Designing a minibinder against a GxxExxY protein

The target is a GxxExxY protein from Candidatus Berkelbacteria, or possibly one domain of it. Its binding site consists mainly of strands bearing tyrosines and charged side chains, bordered by helices.

Target sequence: MHNINKLSFRLIGLIYLVYNRLQYGHKEKIYQQAFEQLLLKEKNCYYKELYCPIKFEEKVVGRYYLDFLIDKKIVVELKVADDIYPKHIKQVLNYLKARSIKLGLIFAVSKDSVKIKRLINT

The starting binder is a helical protein of 65 residues: MTLEELLEKMKTADKEERIKLVKEYLVEAEIDDIEIVNKALFYAFIGDREKLKEVVEKYLESKKQ

Predicted complex (target, then binder):
């Protein structure tokens, strides 16, 4: 728990650094790429494009890919949106449960702020 | 595209293109198992063509039963 909280605070700091340097007005991929460059600089181990199938009656009817799994401990999903909506929360929670990951962070980049939602798989 | 064609294209693809190619292949092949797809995307990310081949072939062989 100590190491995961320290990592989460560091990741939040990296998102603010990205937002402050790039400002609002870019496509979501730009913020994702900048965040990835900071992960490389900080020497974090990470994976990207985390597969989340959407099922109806046991059939896959859609496919969603979350942005990052960092140090095998924290899922990070970065959005350009005015708010963090229930569908974003559900997708991350489902991945956390399916993969036994403890913590997720959702960052919503908007014109005036970065909104942050911390999700814990209990 | 066939698995052999995917693996050949991966030789010269960068990280982003490898992920894109593997996503397209897996969708076309109707491979939707959450563990298999996440492993395949990880191997695409790191560029491990041999482990990608291994995980896909083993999965497809298991589905013949």
């Amino acid at each position: 728990m100590h190491n995961i909280n320290k990592l989460s605070f560091r990741l939040i700091g990296l998102i603010y650094l990205v937002y402050n340097r790039l400002q609002y007005g870019h496509k979501e991929k730009i913020y994702q790429q900048a965040f990835e460059q900071l992960l490389l600089k900080e020497k974090n181990c990470y994976y990207k494009e985390l597969y989340c199938p959407i099922k109806f009656e046991e059939k896959v009817v859609g496919r969603y890919y979350l942005d990052f799994l960092i140090d095998k401990k924290i899922v990070v999903e970065l959005k350009v949106a005015d708010d963090i909506y229930p569908k974003h929360i559900k997708q991350v929670l489902n991945y956390l449960k399916a993969r036994s990951i403890k913590l997720g962070l959702i960052f919503a980049v908007s014109k005036d702020s970065v909104k942050i939602k911390r999700l814990i798989n209990t | 595209m066939t698995l052999e064609e995917l693996l050949e294209k991966m030789k010269t693809a960068d990280k982003e293109e490898r992920i894109k190619l593997v996503k397209e292949y897996l969708v076309e092949a109707e491979i939707d198992d959450i563990e298999i797809v996440n492993k395949a995307l990880f191997y695409a990310f790191i560029g491990d063509r041999e482990k990608l081949k291994e995980v896909v072939e083993k999965y497809l062989e298991s589905k013949k039963q």

All structures and binding outcomes here come from computational prediction, and none is an assay measurement. Each design is made from, and compared with, the template, meaning the best binder so far. Substitutions are always in the binder.

1. V27, in the binder's second helix, rests against the target's R63. What does V27I, one carbon larger, do there? Result: It is predicted to impair binding. The model cannot place this binder with confidence, and the contacts do not explain why so small a change matters. The starting binder remains the template.

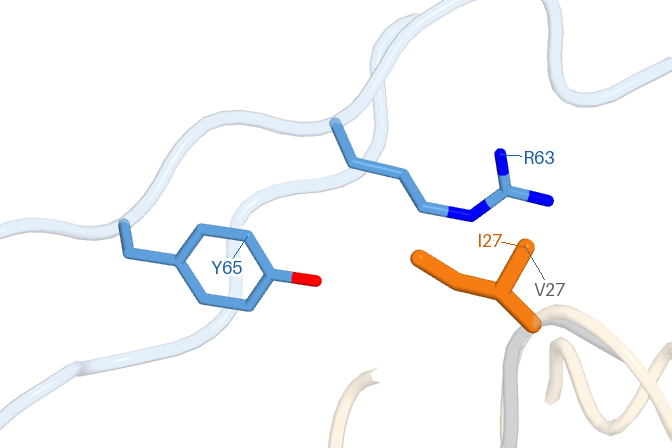
V27I near the target's R63 and Y65, with the old side chain in gray, the new one in orange and target residues in blue. Dashes in these pictures mark polar contacts in a single prediction; a bond that most other predictions lack is treated as absent in the text.

2. In the third helix, E35 forms a salt bridge with the target's R99, while F45 lies against its Y46 and K48. How does E35V/F45Y fare? Result: This design is predicted to bind worse, with no reliable bound structure. Valine cannot pair with arginine, which may be the cost, but the added hydroxyl at 45 could also contribute.

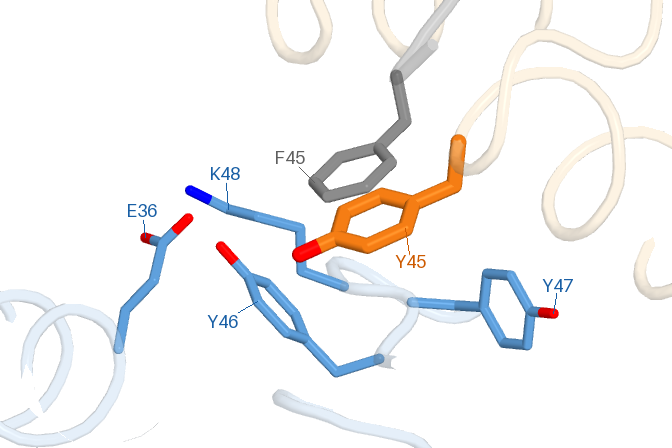
F45Y beside the target's E36, Y46, Y47 and K48.

3. Two more third-helix residues meet target tyrosines: L41 touches Y65 and F42 touches Y47. What follows from L41K/F42A? Result: The pair is predicted to impair binding, and the binder's position becomes uncertain. One substitution puts a charge at a hydrophobic contact and the other removes a ring, and this design alone cannot separate them.

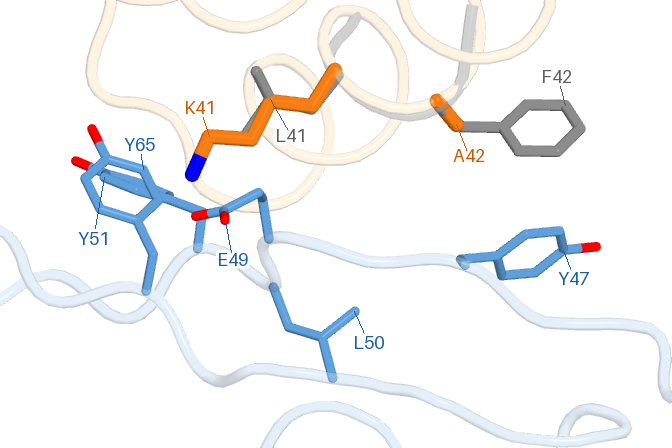
L41K/F42A with the target's Y47, E49, L50, Y51 and Y65.

4. What about F42A alone, trimming the ring that meets the target's Y47? Result: The design is predicted to bind far better and becomes the template. Alanine still touches Y47, suggesting that a methyl group suffices and that phenylalanine crowds the spot. This also points to L41K as the liability in design 3.

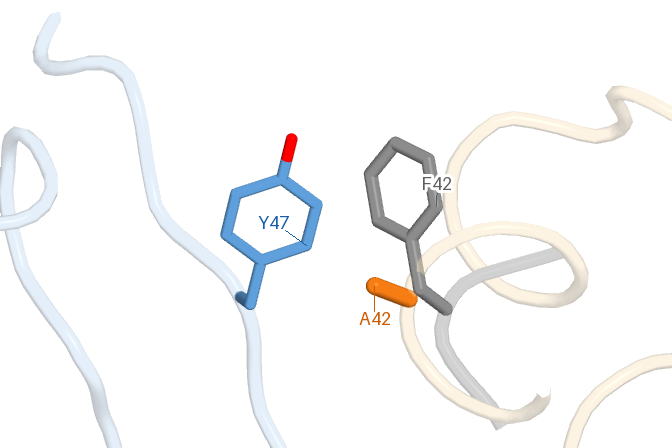
F42A next to the target's Y47.

5. K15, in the second helix, forms a salt bridge with the target's E36 and a hydrogen bond with its Y46. F45 now lies across the target's Y46, Y47 and K48. What if both turn acidic, in K15E/F45D? Result: The change is predicted to impair binding severely, and no dependable complex emerges. Glutamate at 15 would probably repel E36, and aspartate at 45 gives up a broad packing surface. Either could be responsible.

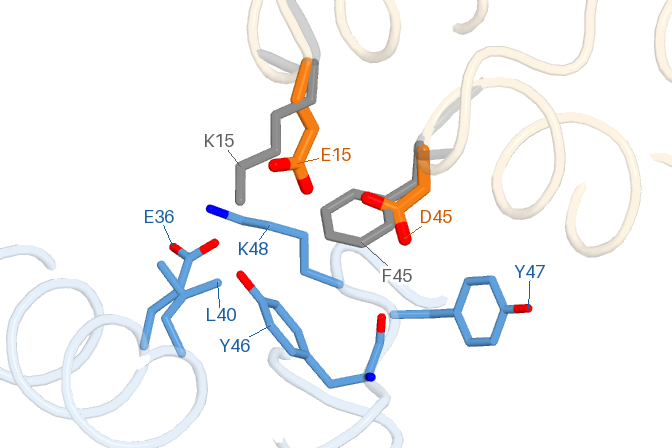
K15E/F45D with the target's E36, L40, Y46, Y47 and K48.

6. D32, in the loop between the second and third helices, touches the target's V60 and hydrogen-bonds through its backbone to Y51. What happens with K15I/D32N, which also replaces the lysine bonded to the target's E36 and Y46? Result: This binder is predicted to bind much worse. I15 loses both interactions and only grazes the target's K48, whereas N32 keeps both loop contacts and hydrogen-bonds to the target's R63. Losing the lysine seems the likelier cause, though neither substitution is tested alone.

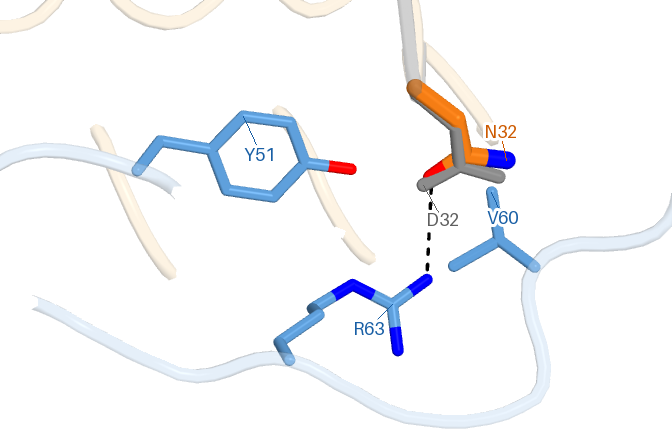
D32N among the target's Y51, V60 and R63.

7. E35 lies along the target's R99 and pairs with its charge. A turn away, N38 hydrogen-bonds to the backbone of the target's Y51 and touches both Y51 and R99. How does the hydrophobic pair E35L/N38I do? Result: It is predicted to impair binding greatly, leaving the binding mode unresolved. Neither new side chain can form a salt bridge or hydrogen bond, so polar target groups may be left without partners.

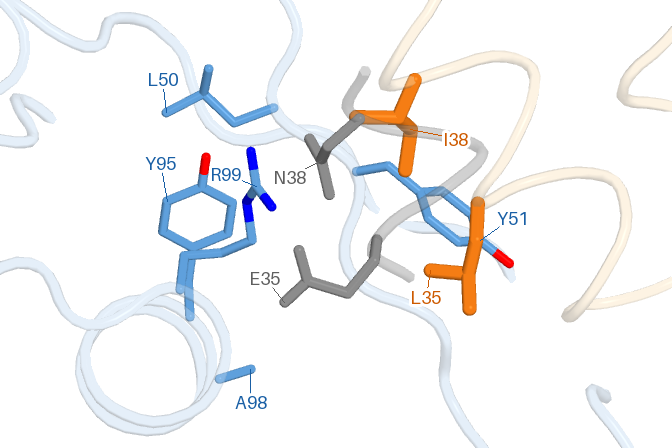
E35L/N38I with the target's L50, Y51, Y95, A98 and R99.

8. What does E35M do by itself to the position that packs and pairs with the target's R99? Result: The design is predicted to bind far worse and cannot be placed reliably. Methionine is long and flexible but uncharged, so this single substitution suggests that the negative charge matters. It also offers a possible explanation for designs 2 and 7.

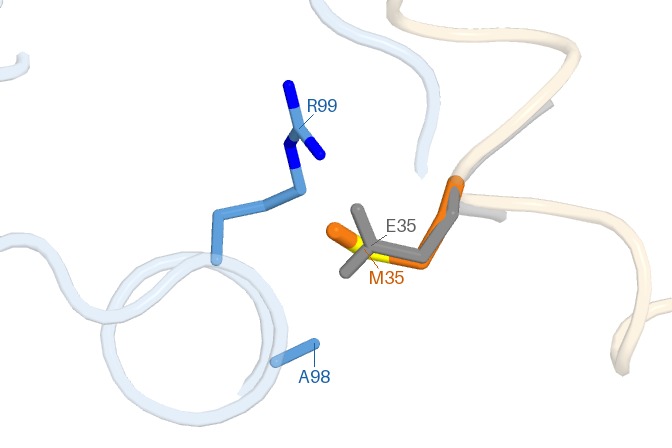
E35M near the target's A98 and R99.

9. D32 touches the target's V60, and its bond to the target's Y51 uses the backbone. What comes of removing the side chain with D32G? Result: The substitution is predicted to impair binding sharply, with no trustworthy bound arrangement. Glycine could in principle keep a backbone bond, but it offers V60 no side chain and may loosen the loop.

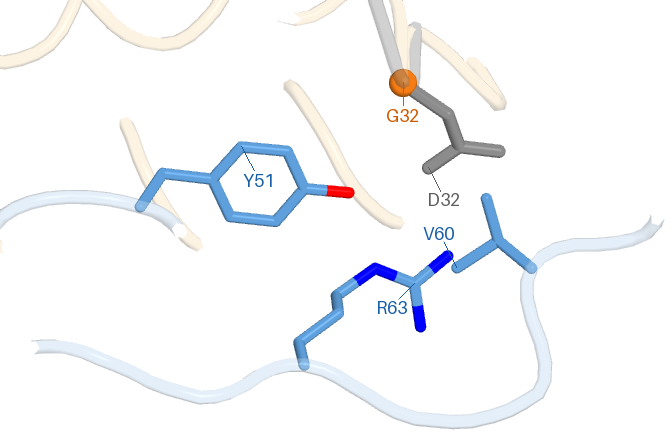
D32G with the target's Y51, V60 and R63.

10. In the second helix, L26 has no consistent contact with the target, and V27 rests on the target's R63. What is the effect of L26F/V27I? Result: The pair is predicted to improve binding, and both substitutions enter the template. I27 still meets R63, and F26 makes no lasting target contact. D32 still hydrogen-bonds to the target's Y51, though no longer through its backbone. F26 might adjust the binder's own packing, but the contacts give no clear cause. Since V27I alone fares worse in design 1, its effect may depend on F26 or A42.

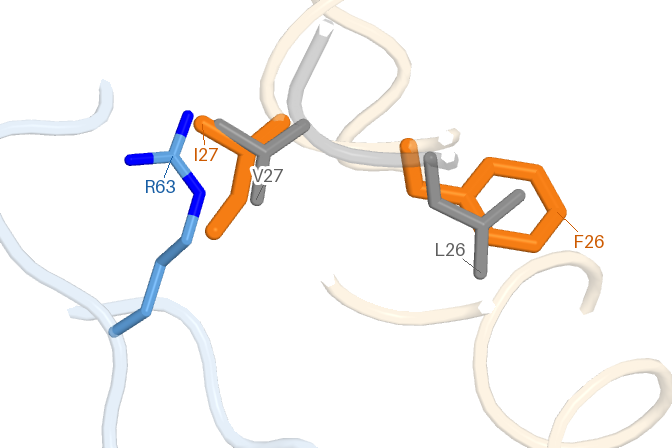
L26F/V27I near the target's R63.

11. F45 spans the target's Y46, Y47 and K48. How does a smaller hydrophobic residue, F45V, compare? Result: This design is predicted to bind much worse. Of the three, valine touches only K48. Elsewhere, the binder's K15 comes close to the like-charged K48, and D32 loses its hydrogen bond to the target's Y51 and a salt bridge to R63. L41 gains contact with the target's E49, and E16 moves clear of its E36. Valine is probably too short here, letting the interface shift.

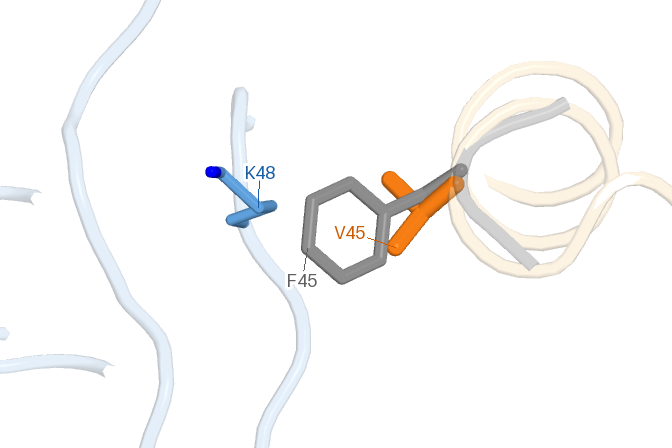
F45V beside the target's K48.

12. The loop residue D33 only brushes the target's Y51, while E35 holds the salt bridge with its R99. What does D33T/E35P bring? Result: It is predicted to impair binding heavily, and the model settles on no clear complex. Proline removes the charge and may reshape the start of the third helix. That agrees with the other substitutions at 35, leaving the effect of D33T unknown.

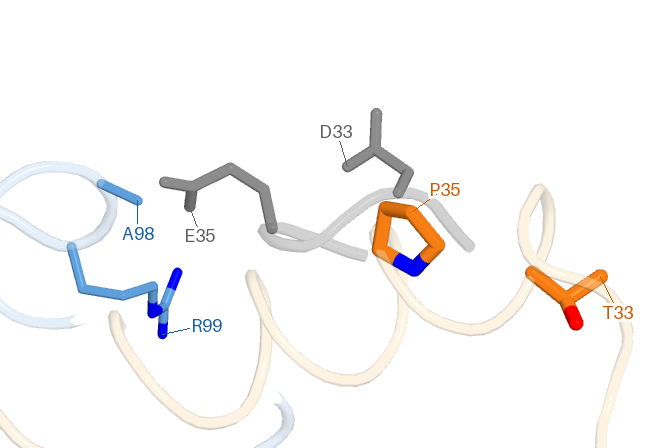
D33T/E35P with the target's A98 and R99.

13. V37, in the third helix, touches the target's Y51, and F45 covers its Y46, Y47 and K48. How does V37I/F45Q turn out? Result: The design is predicted to bind better and takes over as the template. I37 stays on Y51. Q45 gives up Y46 but still reaches Y47 and K48, and it hydrogen-bonds to the backbone of K48. The binder's I19 now touches K48 too. In the loop, the backbone of I31 bonds to the target's R63, while D32 returns to a backbone bond with Y51 and loses its salt bridge to R63. Glutamine's reach and ability to pair with an exposed strand backbone may help, but I37 could share the credit.

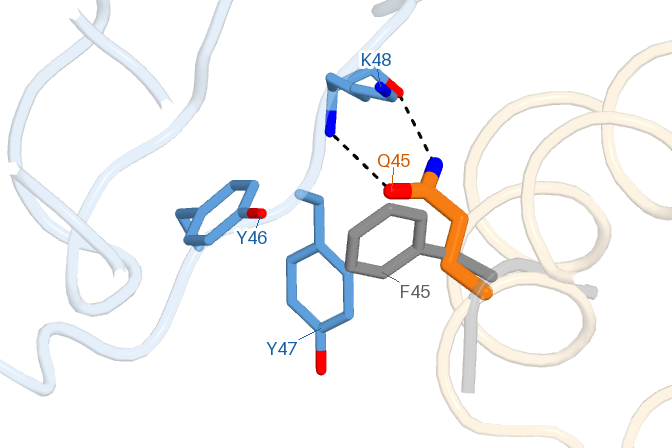
F45Q with the target's Y46, Y47 and K48.

14. E16, in the second helix, forms a salt bridge with the target's K48 but sits near its like-charged E36. The binder's I46 makes only glancing contact with the target's Y47. What does E16M/I46V do? Result: The pair is predicted to impair binding substantially, and no well-defined complex forms. Losing the salt bridge may outweigh any relief from repulsion, although the smaller residue at 46 may also play a part.

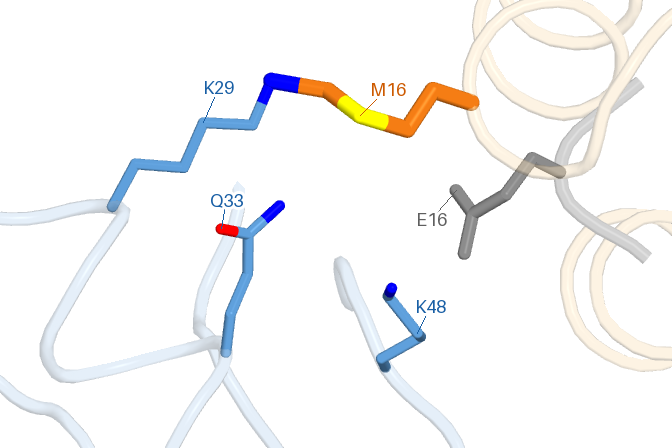
E16M near the target's K29, Q33 and K48.

15. K23, in the second helix, lies against the target's E49 and Y65 and pairs with the charge of E49. E35 pairs likewise with the target's R99. What is the outcome of K23Y/E35L? Result: This binder is predicted to bind far worse, with its placement in doubt. Both salt bridges become impossible. Removing the charge at 35 could be enough, so little can be concluded about tyrosine at 23.

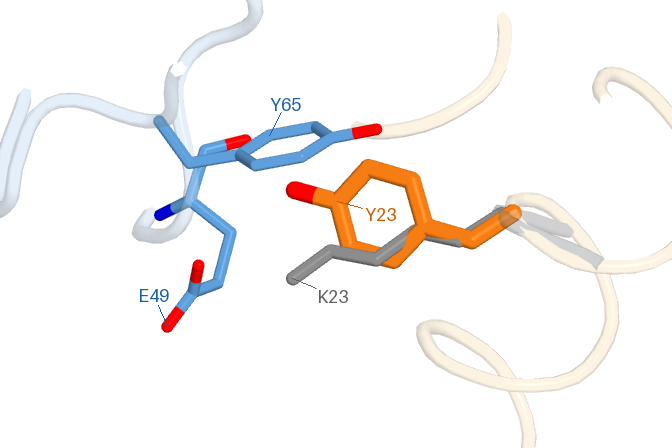
K23Y beside the target's E49 and Y65.

16. In the third helix, I34 nestles among the target's Y51, P53 and A98, and L41 touches its Y65. How does I34D/L41M perform? Result: It is predicted to impair binding strongly and yields no convincing bound structure. Placing a charge in a hydrophobic patch is the likelier problem, though the milder L41M is not tested separately.

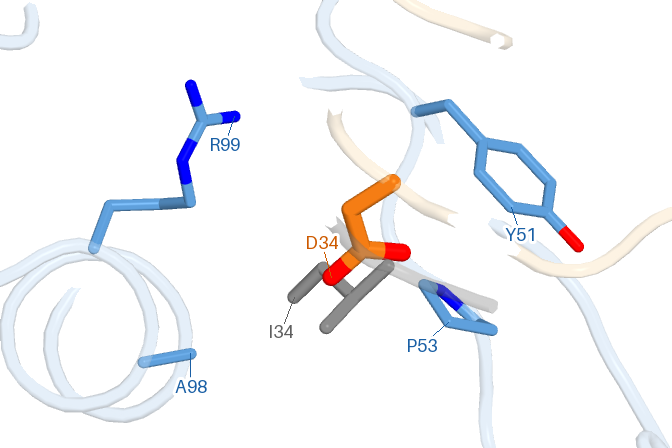
I34D among the target's Y51, P53, A98 and R99.

Design 13 is the best overall. It carries L26F/V27I/V37I/F42A/F45Q, has a confidently modelled interface and is predicted to bind far better than the starting binder.

Final sequence: MTLEELLEKMKTADKEERIKLVKEYFIEAEIDDIEIINKALAYAQIGDREKLKEVVEKYLESKKQ

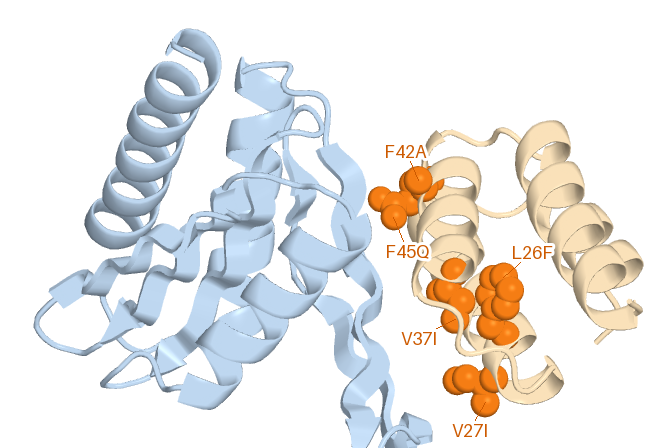
The final complex, with the target in pale blue, the binder in pale orange and the side chains that differ from the start as orange spheres.

What does this target want from a binder? The predictions favor hydrophobic contacts along its strands, flanked by complementary charges. Binder I34 and I37 cover the target's Y51, L41 meets Y65, I19 lies on K48 and E49, and I27 rests on R63. Position 42 does best with a small side chain facing Y47, the clearest single gain. Position 45 appears to need enough length to reach Y47 and K48, and glutamine also bonds to the strand backbone, as N38 does at Y51.

Among the charges, the evidence is strongest for glutamate at 35, opposite the target's R99. The predictions also favor keeping D32 in the loop and, less certainly, K15 by the target's Y46 and E36, E16 by its K48 and K23 by its E49. They argue against uncharged residues at 35, phenylalanine at 42, valine at 45, glycine at 32 and probably charges at 34 or 41.